# Mutating a minibinder against a Mesorhizobium IS110-like transposase domain

The target was the transposase IS110-like N-terminal domain-containing protein from an unclassified Mesorhizobium.

Target sequence, possibly a single domain: MTHAVGLDVSQKTTAICVVDTNGARLWRGVCSSNPDQIEAAVRRHAGDDAKVGVETGAMTPWLVHELRERGLHVVCLDARNARAALKDADQQDRSE

Starting minibinder: MSKRKKYSEKDAKKVYKEVKNAKSKKEFDKIVKKNYDKIESFIDQAPGFSAEGQVKLFRIIEAIQKRYQN

Co-folded model of the target and the binder:
């Protein structure tokens, strides 16, 4: 099981939150919206194998590419994919 | 008129606690069903969540995907 990272990306700065497998906050901080600085913060505070969740937005394709080029495990949280997972849960829970 | 939001990212922390504490597939399914409207609202609000709120939502969706979309 790995730590997870949430990013709140803005044009100039990115807020970062690291949680453990139980959801407890291990670290939070802000850095420039710079892939090198984001990578460094993630590796330092979450580890090399952490899953990095990025919500979809205007900056998302660029940032996802840059972080994956640096070897981070980046997962895009796409509202459409999230709703599809939730809908599958509803259909699986059908019982008489 | 836009819908009034009933739930906040603080509610996402609570839902995540329920999800991670589930001890069986049946309990997991009940938790998701009970919180369906909340999770849907979190997805709609995700762009406005803090980094902490977004990572909690990410964990919830990851767990759902692992349970139902393997």
């Amino acid at each position: 099981m790995t730590h997870a990272v949430g990013l709140d990306v803005s044009q100039k700065t990115t807020a970062i939150c690291v949680v453990d497998t139980n959801g407890a906050r291990l670290w939070r901080g802000v850095c420039s919206s710079n892939p090198d600085q984001i990578e460094a913060a993630v590796r330092r505070h979450a580890g090399d194998d952490a899953k990095v969740g990025v919500e979809t937005g205007a900056m998302t394709p660029w940032l996802v590419h840059e972080l994956r080029e640096r070897g981070l495990h980046v997962v895009c949280l796409d509202a459409r994919n999230a709703r599809a997972a939730l809908k599958d849960a509803d259909q699986q829970d059908r019982s008489e | 008129m836009s819908k009034r939001k009933k739930y906040s990212e603080k509610d996402a922390k609570k839902v995540y606690k329920e999800v991670k504490n589930a001890k069986s597939k049946k309990e997991f399914d009940k938790i998701v069903k009970k919180n369906y409207d909340k999770i849907e609202s979190f997805i709609d609000q995700a762009p406005g969540f803090s980094a902490e709120g977004q990572v909690k939502l990410f964990r919830i969706i990851e767990a759902i995907q692992k349970r139902y979309q393997n």

All structures and outcomes here were predicted by computer, and none was measured.

## Variant 1

The binder received tyrosine in place of Ile43 and valine in place of Tyr68. Ile43 had packed against target Ala79, Ala82 and Arg83, and Tyr68 against Asp88, Ala89 and Gln92.

The modelled interface deteriorated, so the starting design remained the baseline, the best so far. No reliable pose emerged. Crowding at 43 or lost packing at 68 could have been responsible.

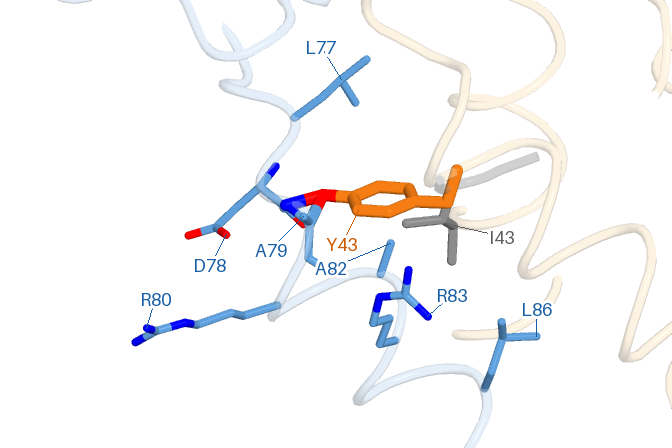
Tyrosine in place of Ile43 near target Ala79, Ala82 and Arg83, with the old side chain gray, the new orange and target residues blue. In every panel, a dashed line is a polar contact in that particular model; some don't hold up in repeat predictions, and the text doesn't count them.

## Variant 2

Serine went in place of Ile39, which lay against target Leu86, and threonine in place of Glu52, which touched target Cys17 and formed a salt bridge with Arg25.

The predicted loss was large, and the binder's placement became uncertain. Giving up a hydrophobic contact and a charge pair together may have cost too much.

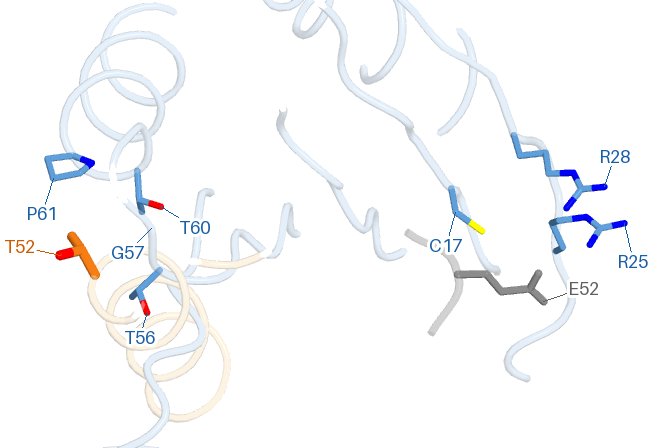
Threonine in place of Glu52, overlaid on the earlier pose, near target Cys17, Arg25 and Arg28.

## Variant 3

This variant carried glutamate in place of both Gln65 and Gln69, and isoleucine in place of Lys66. Gln65 had grazed target Asn81 and Ala85, Lys66 sat near the like-charged target Lys51, and Gln69 touched target Ala85 and hydrogen-bonded to Asp88.

The score was essentially level, and the baseline stayed. Glu65 only brushed Ala85, while Ile66 and Glu69 made no lasting contact. Relief from repulsion may have offset the lost hydrogen bond, or neither mattered much.

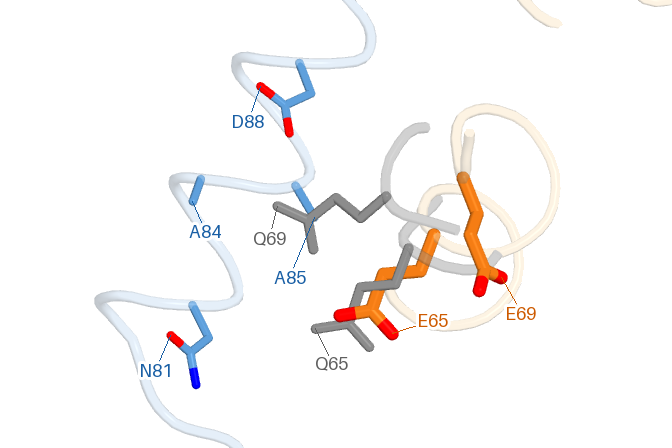
Glutamate in place of Gln65 and Gln69, beside target Asn81, Ala85 and Asp88.

## Variant 4

Next came glutamate in place of Ile43, the contact for target Ala79, Ala82 and Arg83, and valine in place of Ile64, which met target Ala85 and Leu86.

The pair was expected to hurt and gave no dependable pose. Glutamate can pair with arginine, but probably suited the alanines poorly, and valine offered less nonpolar surface.

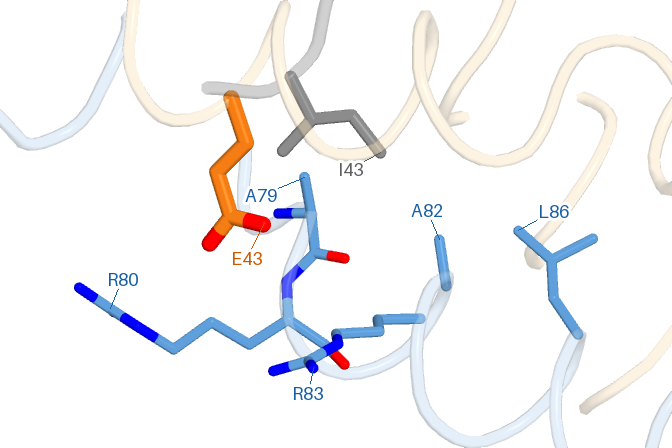
Glutamate in place of Ile43, with target Ala79, Ala82 and Arg83.

## Variant 5

The mutations were tryptophan in place of Tyr36, methionine in place of Ile39 and leucine in place of Gln69. Tyr36 and Ile39 had shared target Leu86, with Tyr36 also reaching Asp90; Gln69 contacted target Ala85 and Asp88.

By the score, this variant was far inferior. Its pose was unresolved, though a larger ring and a longer chain might have crowded Leu86.

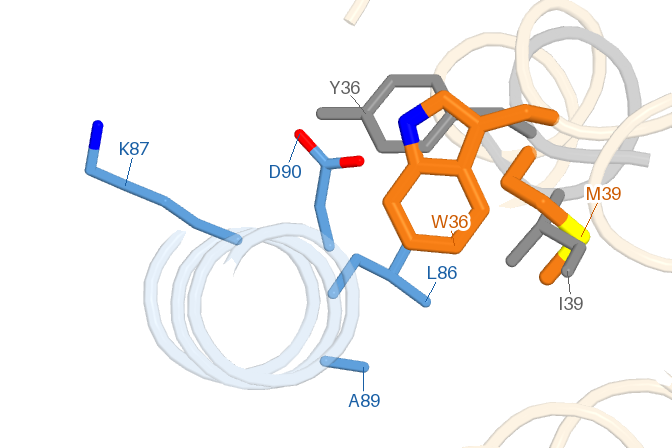
Tryptophan in place of Tyr36 and methionine in place of Ile39, around target Leu86 and Asp90.

## Variant 6

Isoleucine was put in place of both Val32 and Leu57, and glutamate in place of Ile43. Val32 had skimmed target Leu86 and Ala89, Leu57 rested on target Leu77, and Ile43 on target Ala79, Ala82 and Arg83.

The modelled interface deteriorated sharply, leaving no trustworthy pose. Charge at 43 was again a suspect, but the steeper fall than in variant 4 suggested that the accompanying mutations mattered too.

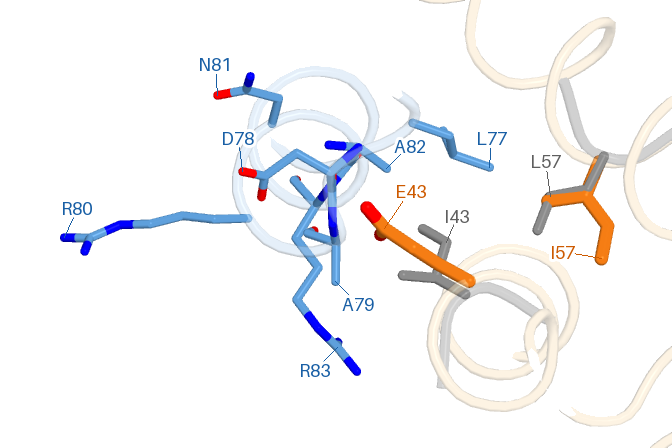
Glutamate in place of Ile43 and isoleucine in place of Leu57, overlaid on the earlier pose, near target Leu77, Ala82 and Arg83.

## Variant 7

Here the binder had isoleucine in place of Glu40 and alanine in place of Gln65. Glu40 had formed a salt bridge with target Arg83 and touched Leu86; Gln65 lay at the fringe of target Asn81 and Ala85.

A predicted loss followed. Without a credible pose the cause stayed open, although isoleucine branches close to the backbone and can fit awkwardly in a helix.

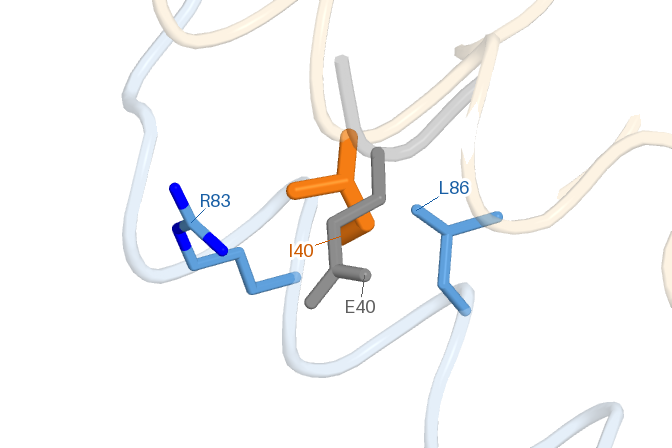
Isoleucine in place of Glu40, by target Arg83 and Leu86.

## Variant 8

This variant introduced asparagine in place of Ala46 and lysine in place of the loop residue Phe49. They had only faint contact with target Glu55 and Asp8, respectively.

The mutations were expected to hurt badly, and the complex could not be modelled with confidence. Such marginal contacts did not explain this; perhaps the original residues supported the binder's own turn between helices.

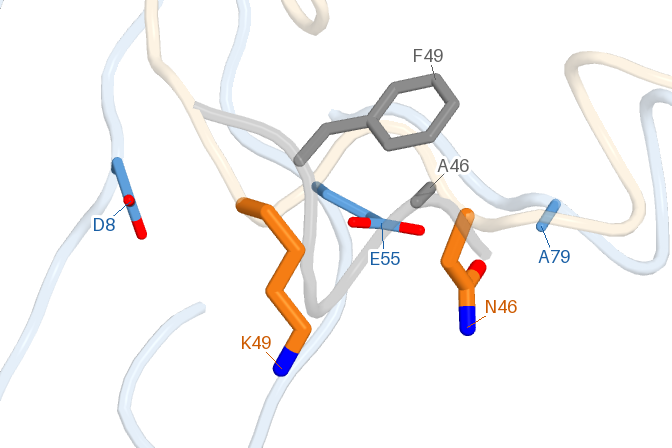
Asparagine in place of Ala46 and lysine in place of Phe49, near target Asp8 and Glu55.

## Variant 9

Histidine stood in place of Lys20, which had touched target Asn22, and glutamine in place of Arg59, which had packed on target Ala4 and hydrogen-bonded to the backbone of Thr2 and Asp20.

The prediction hardly moved, and the starting design was retained. His20 made no stable contact, and Gln59 kept only the Ala4 packing, so the arginine's hydrogen bonds appeared dispensable.

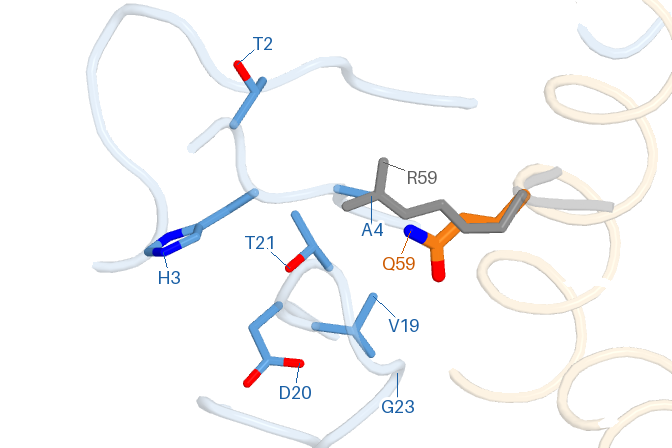
Glutamine in place of Arg59, among target Thr2, Ala4 and Asp20.

## Variant 10

The binder took tyrosine in place of Lys56, a hydrogen-bond donor to the backbone of target Gly23, and methionine in place of Arg59, the contact for target Thr2, Ala4 and Asp20.

The modelled interface improved, and this became the baseline. Tyr56 preserved the hydrogen bond while packing on Val19 and Gly23, and Met59 lay against Ala4 and Val19. Together they probably covered the nonpolar face of these target strands better than the charged residues had.

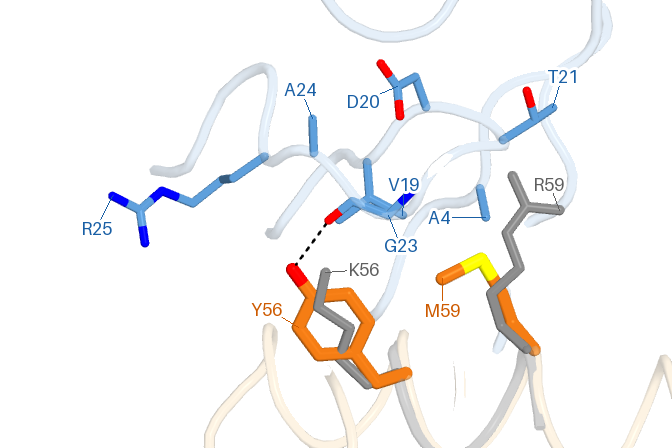
Tyrosine in place of Lys56 and methionine in place of Arg59, around target Ala4, Val19 and Gly23.

## Variant 11

Proline was tried in place of Ala51, which sat against target Ala15, Ile16 and Cys17, with asparagine in place of Gln69, the partner of target Ala85 and Asp88.

The result was inferior by the score, and variant 10 stood. Pro51 kept Ala15 and Cys17 but traded Ile16 for Asp8, and Asn69 lost steady contact. Since variant 3 had tolerated losing the contacts at 69, the rigid proline seemed the likelier cause.

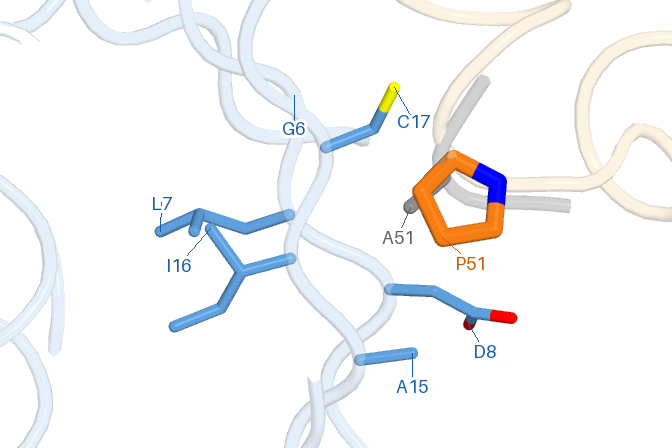
Proline in place of Ala51, facing target Asp8, Ala15, Ile16 and Cys17.

## Variant 12

The second helix received histidine in place of Asp29, phenylalanine in place of Val32 and leucine in place of Glu40. Asp29 had sat near the like-charged target Asp93 and Glu96. In this baseline, Val32 scarcely reached target Leu86 and Ala89, and Glu40 only grazed Arg83 and Leu86.

The combination brought a predicted gain and was carried forward. His29 hydrogen-bonded to Asp93, as did the binder's unchanged Tyr68. Phe32 spread across Leu86, Ala89, Asp90 and Asp93, and Leu40 packed on Arg83 and Leu86. Less repulsion and fuller coverage of the target helix plausibly both contributed.

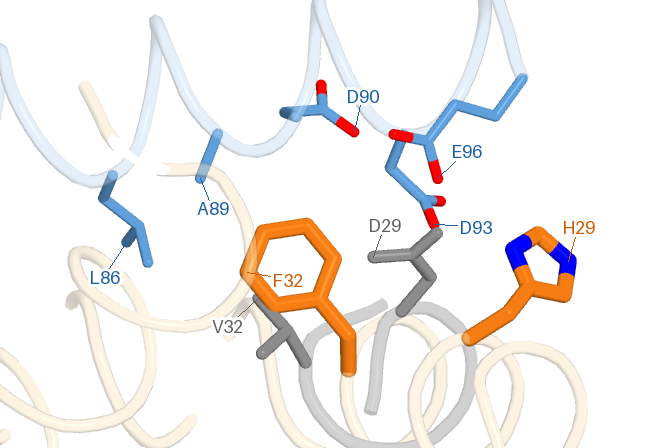
Histidine in place of Asp29 and phenylalanine in place of Val32, along target Leu86, Ala89, Asp90 and Asp93.

## Variant 13

This variant had leucine in place of Ile43 and tyrosine in place of both Gln54 and Glu62. Ile43 had contacted target Ala79, Ala82 and Arg83, Gln54 touched target Glu55, and Glu62 formed a salt bridge with target Lys51.

A large predicted loss left variant 12 as the baseline. Tyr54 reached Asp8 and hydrogen-bonded to Glu55, and Tyr62 packed on Lys51 and Val75 without the salt bridge. Leu43 lost Ala79, and binder Met59 slipped off target Val19. The added contacts may have come at the expense of overall fit.

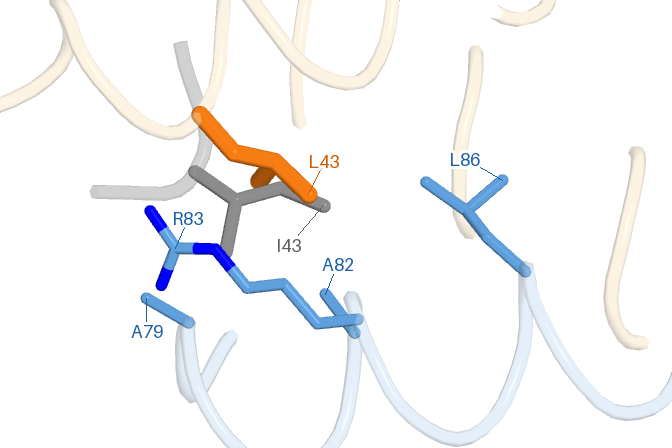
Leucine in place of Ile43, beside target Ala79, Ala82 and Arg83.

## Variant 14

Aspartate went in place of Glu52, and phenylalanine in place of both Gln54 and Glu62. Glu52 had touched target Cys17 and paired with Arg25 and Arg28; Gln54 met target Glu55, and Glu62 paired with target Lys51.

The modelled interface was about as good as before, so the baseline held. Asp52 kept both salt bridges, Phe62 packed on Lys51, and Phe54 reached Gly6, Gly53, Val54, Glu55 and Leu77, which binder Leu57 no longer touched. Gains and losses may have cancelled. Rings at 54 and 62 were thus tolerable, pointing to Leu43 or the tyrosine hydroxyls in variant 13.

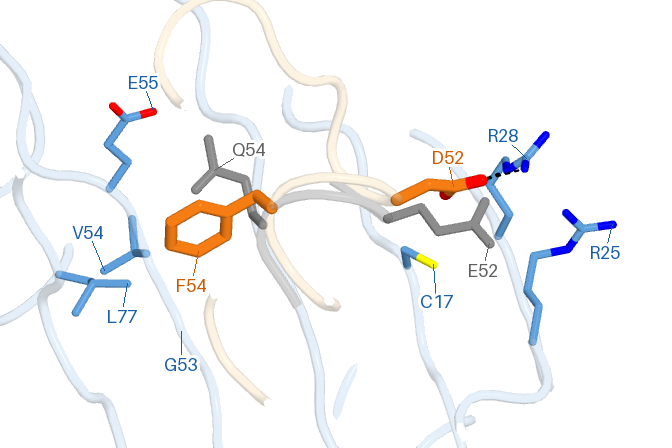
Aspartate in place of Glu52 and phenylalanine in place of Gln54, near target Arg25, Arg28, Glu55 and Leu77.

## Variant 15

The mutations were methionine in place of Lys17, tyrosine in place of Ser50 and glutamine in place of Arg67. Lys17 had brushed target Asn22 and Ser50 target Asp8, while Arg67 formed a salt bridge with target Glu96.

The variant proved far inferior by the score. Met17 and Tyr50 stayed peripheral, and Gln67 had no steady partner. The broken salt bridge may have contributed, as may a disturbed binder loop, but the contacts hardly explained so large a drop.

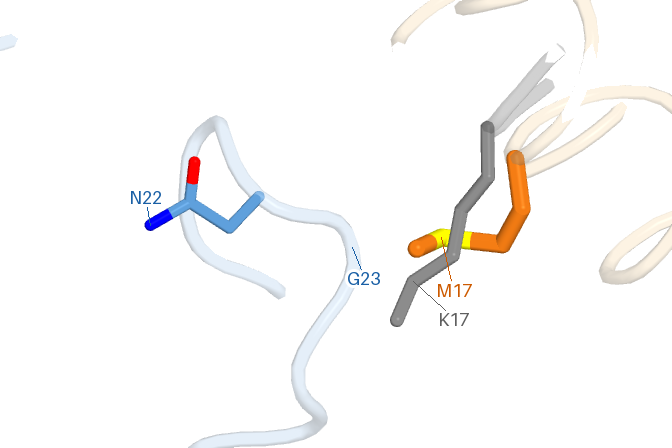
Methionine in place of Lys17, near target Asn22 and Gly23.

## Variant 16

The binder was given lysine in place of Gln65, which now packed on target Ala85, and leucine in place of Gln69, which by this stage had no consistent contact.

The pair was expected to help and was kept. Lys65 stayed on Ala85, and Leu69 packed against Ala85 and Asp88, probably adding useful nonpolar coverage. Leu69 had also appeared in variant 5, suggesting that the loss there arose from its companions or the earlier background.

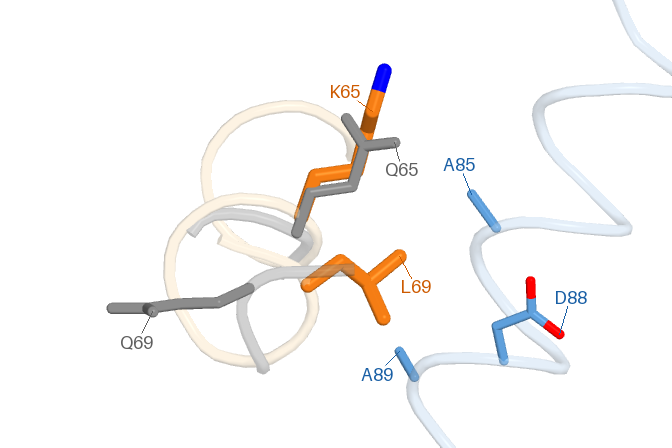
Lysine in place of Gln65 and leucine in place of Gln69, by target Ala85 and Asp88.

## The resulting design

Variant 16 was the best overall, combining its mutations with those of variants 10 and 12. It was far superior to the start by the score, with a confidently predicted interface.

Final sequence: MSKRKKYSEKDAKKVYKEVKNAKSKKEFHKIFKKNYDKILSFIDQAPGFSAEGQVYLFMIIEAIKKRYLN

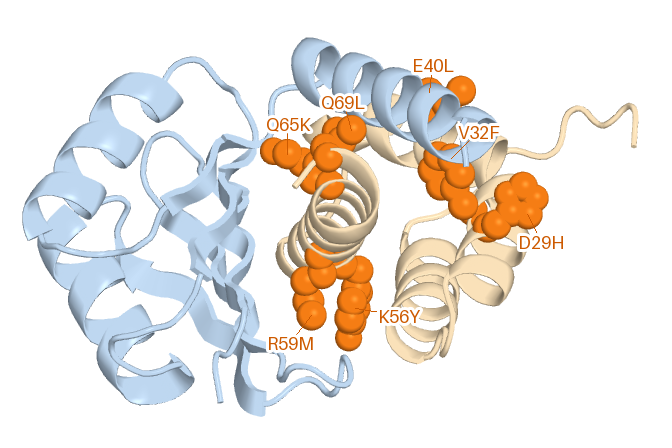
The final complex, with the target pale blue, the binder pale orange and side chains that differ from the start as orange spheres.

## What this target wants

The predictions favored nonpolar coverage of two target surfaces. On the strands, binder Val55, Tyr56 and Met59 surrounded Val19, small Ala51 fitted against Cys17, and Leu57 and Phe58 met Leu77 and Val75. On the helical surface, binder Phe32, Tyr36, Ile39, Leu40 and Ile64 enclosed Leu86, Ile43 covered Ala79 and Ala82, and Lys65 and Leu69 lay over Ala85.

Around these, the models favored complementary polar groups: acids at binder positions 44 and 52 for target Arg83 and Arg25, arginine at 67 for Glu96, and hydrogen-bonding rings at 29 and 68 for Asp93.

They disfavored variants that replaced Ile43 or Ile39, put proline at 51, altered the turn spanning 46 to 50, or removed the charge at 52 or 67. Extra aromatic bulk at 54 and 62 brought no predicted gain. Because mutations always came in groups, each preference remained an inference.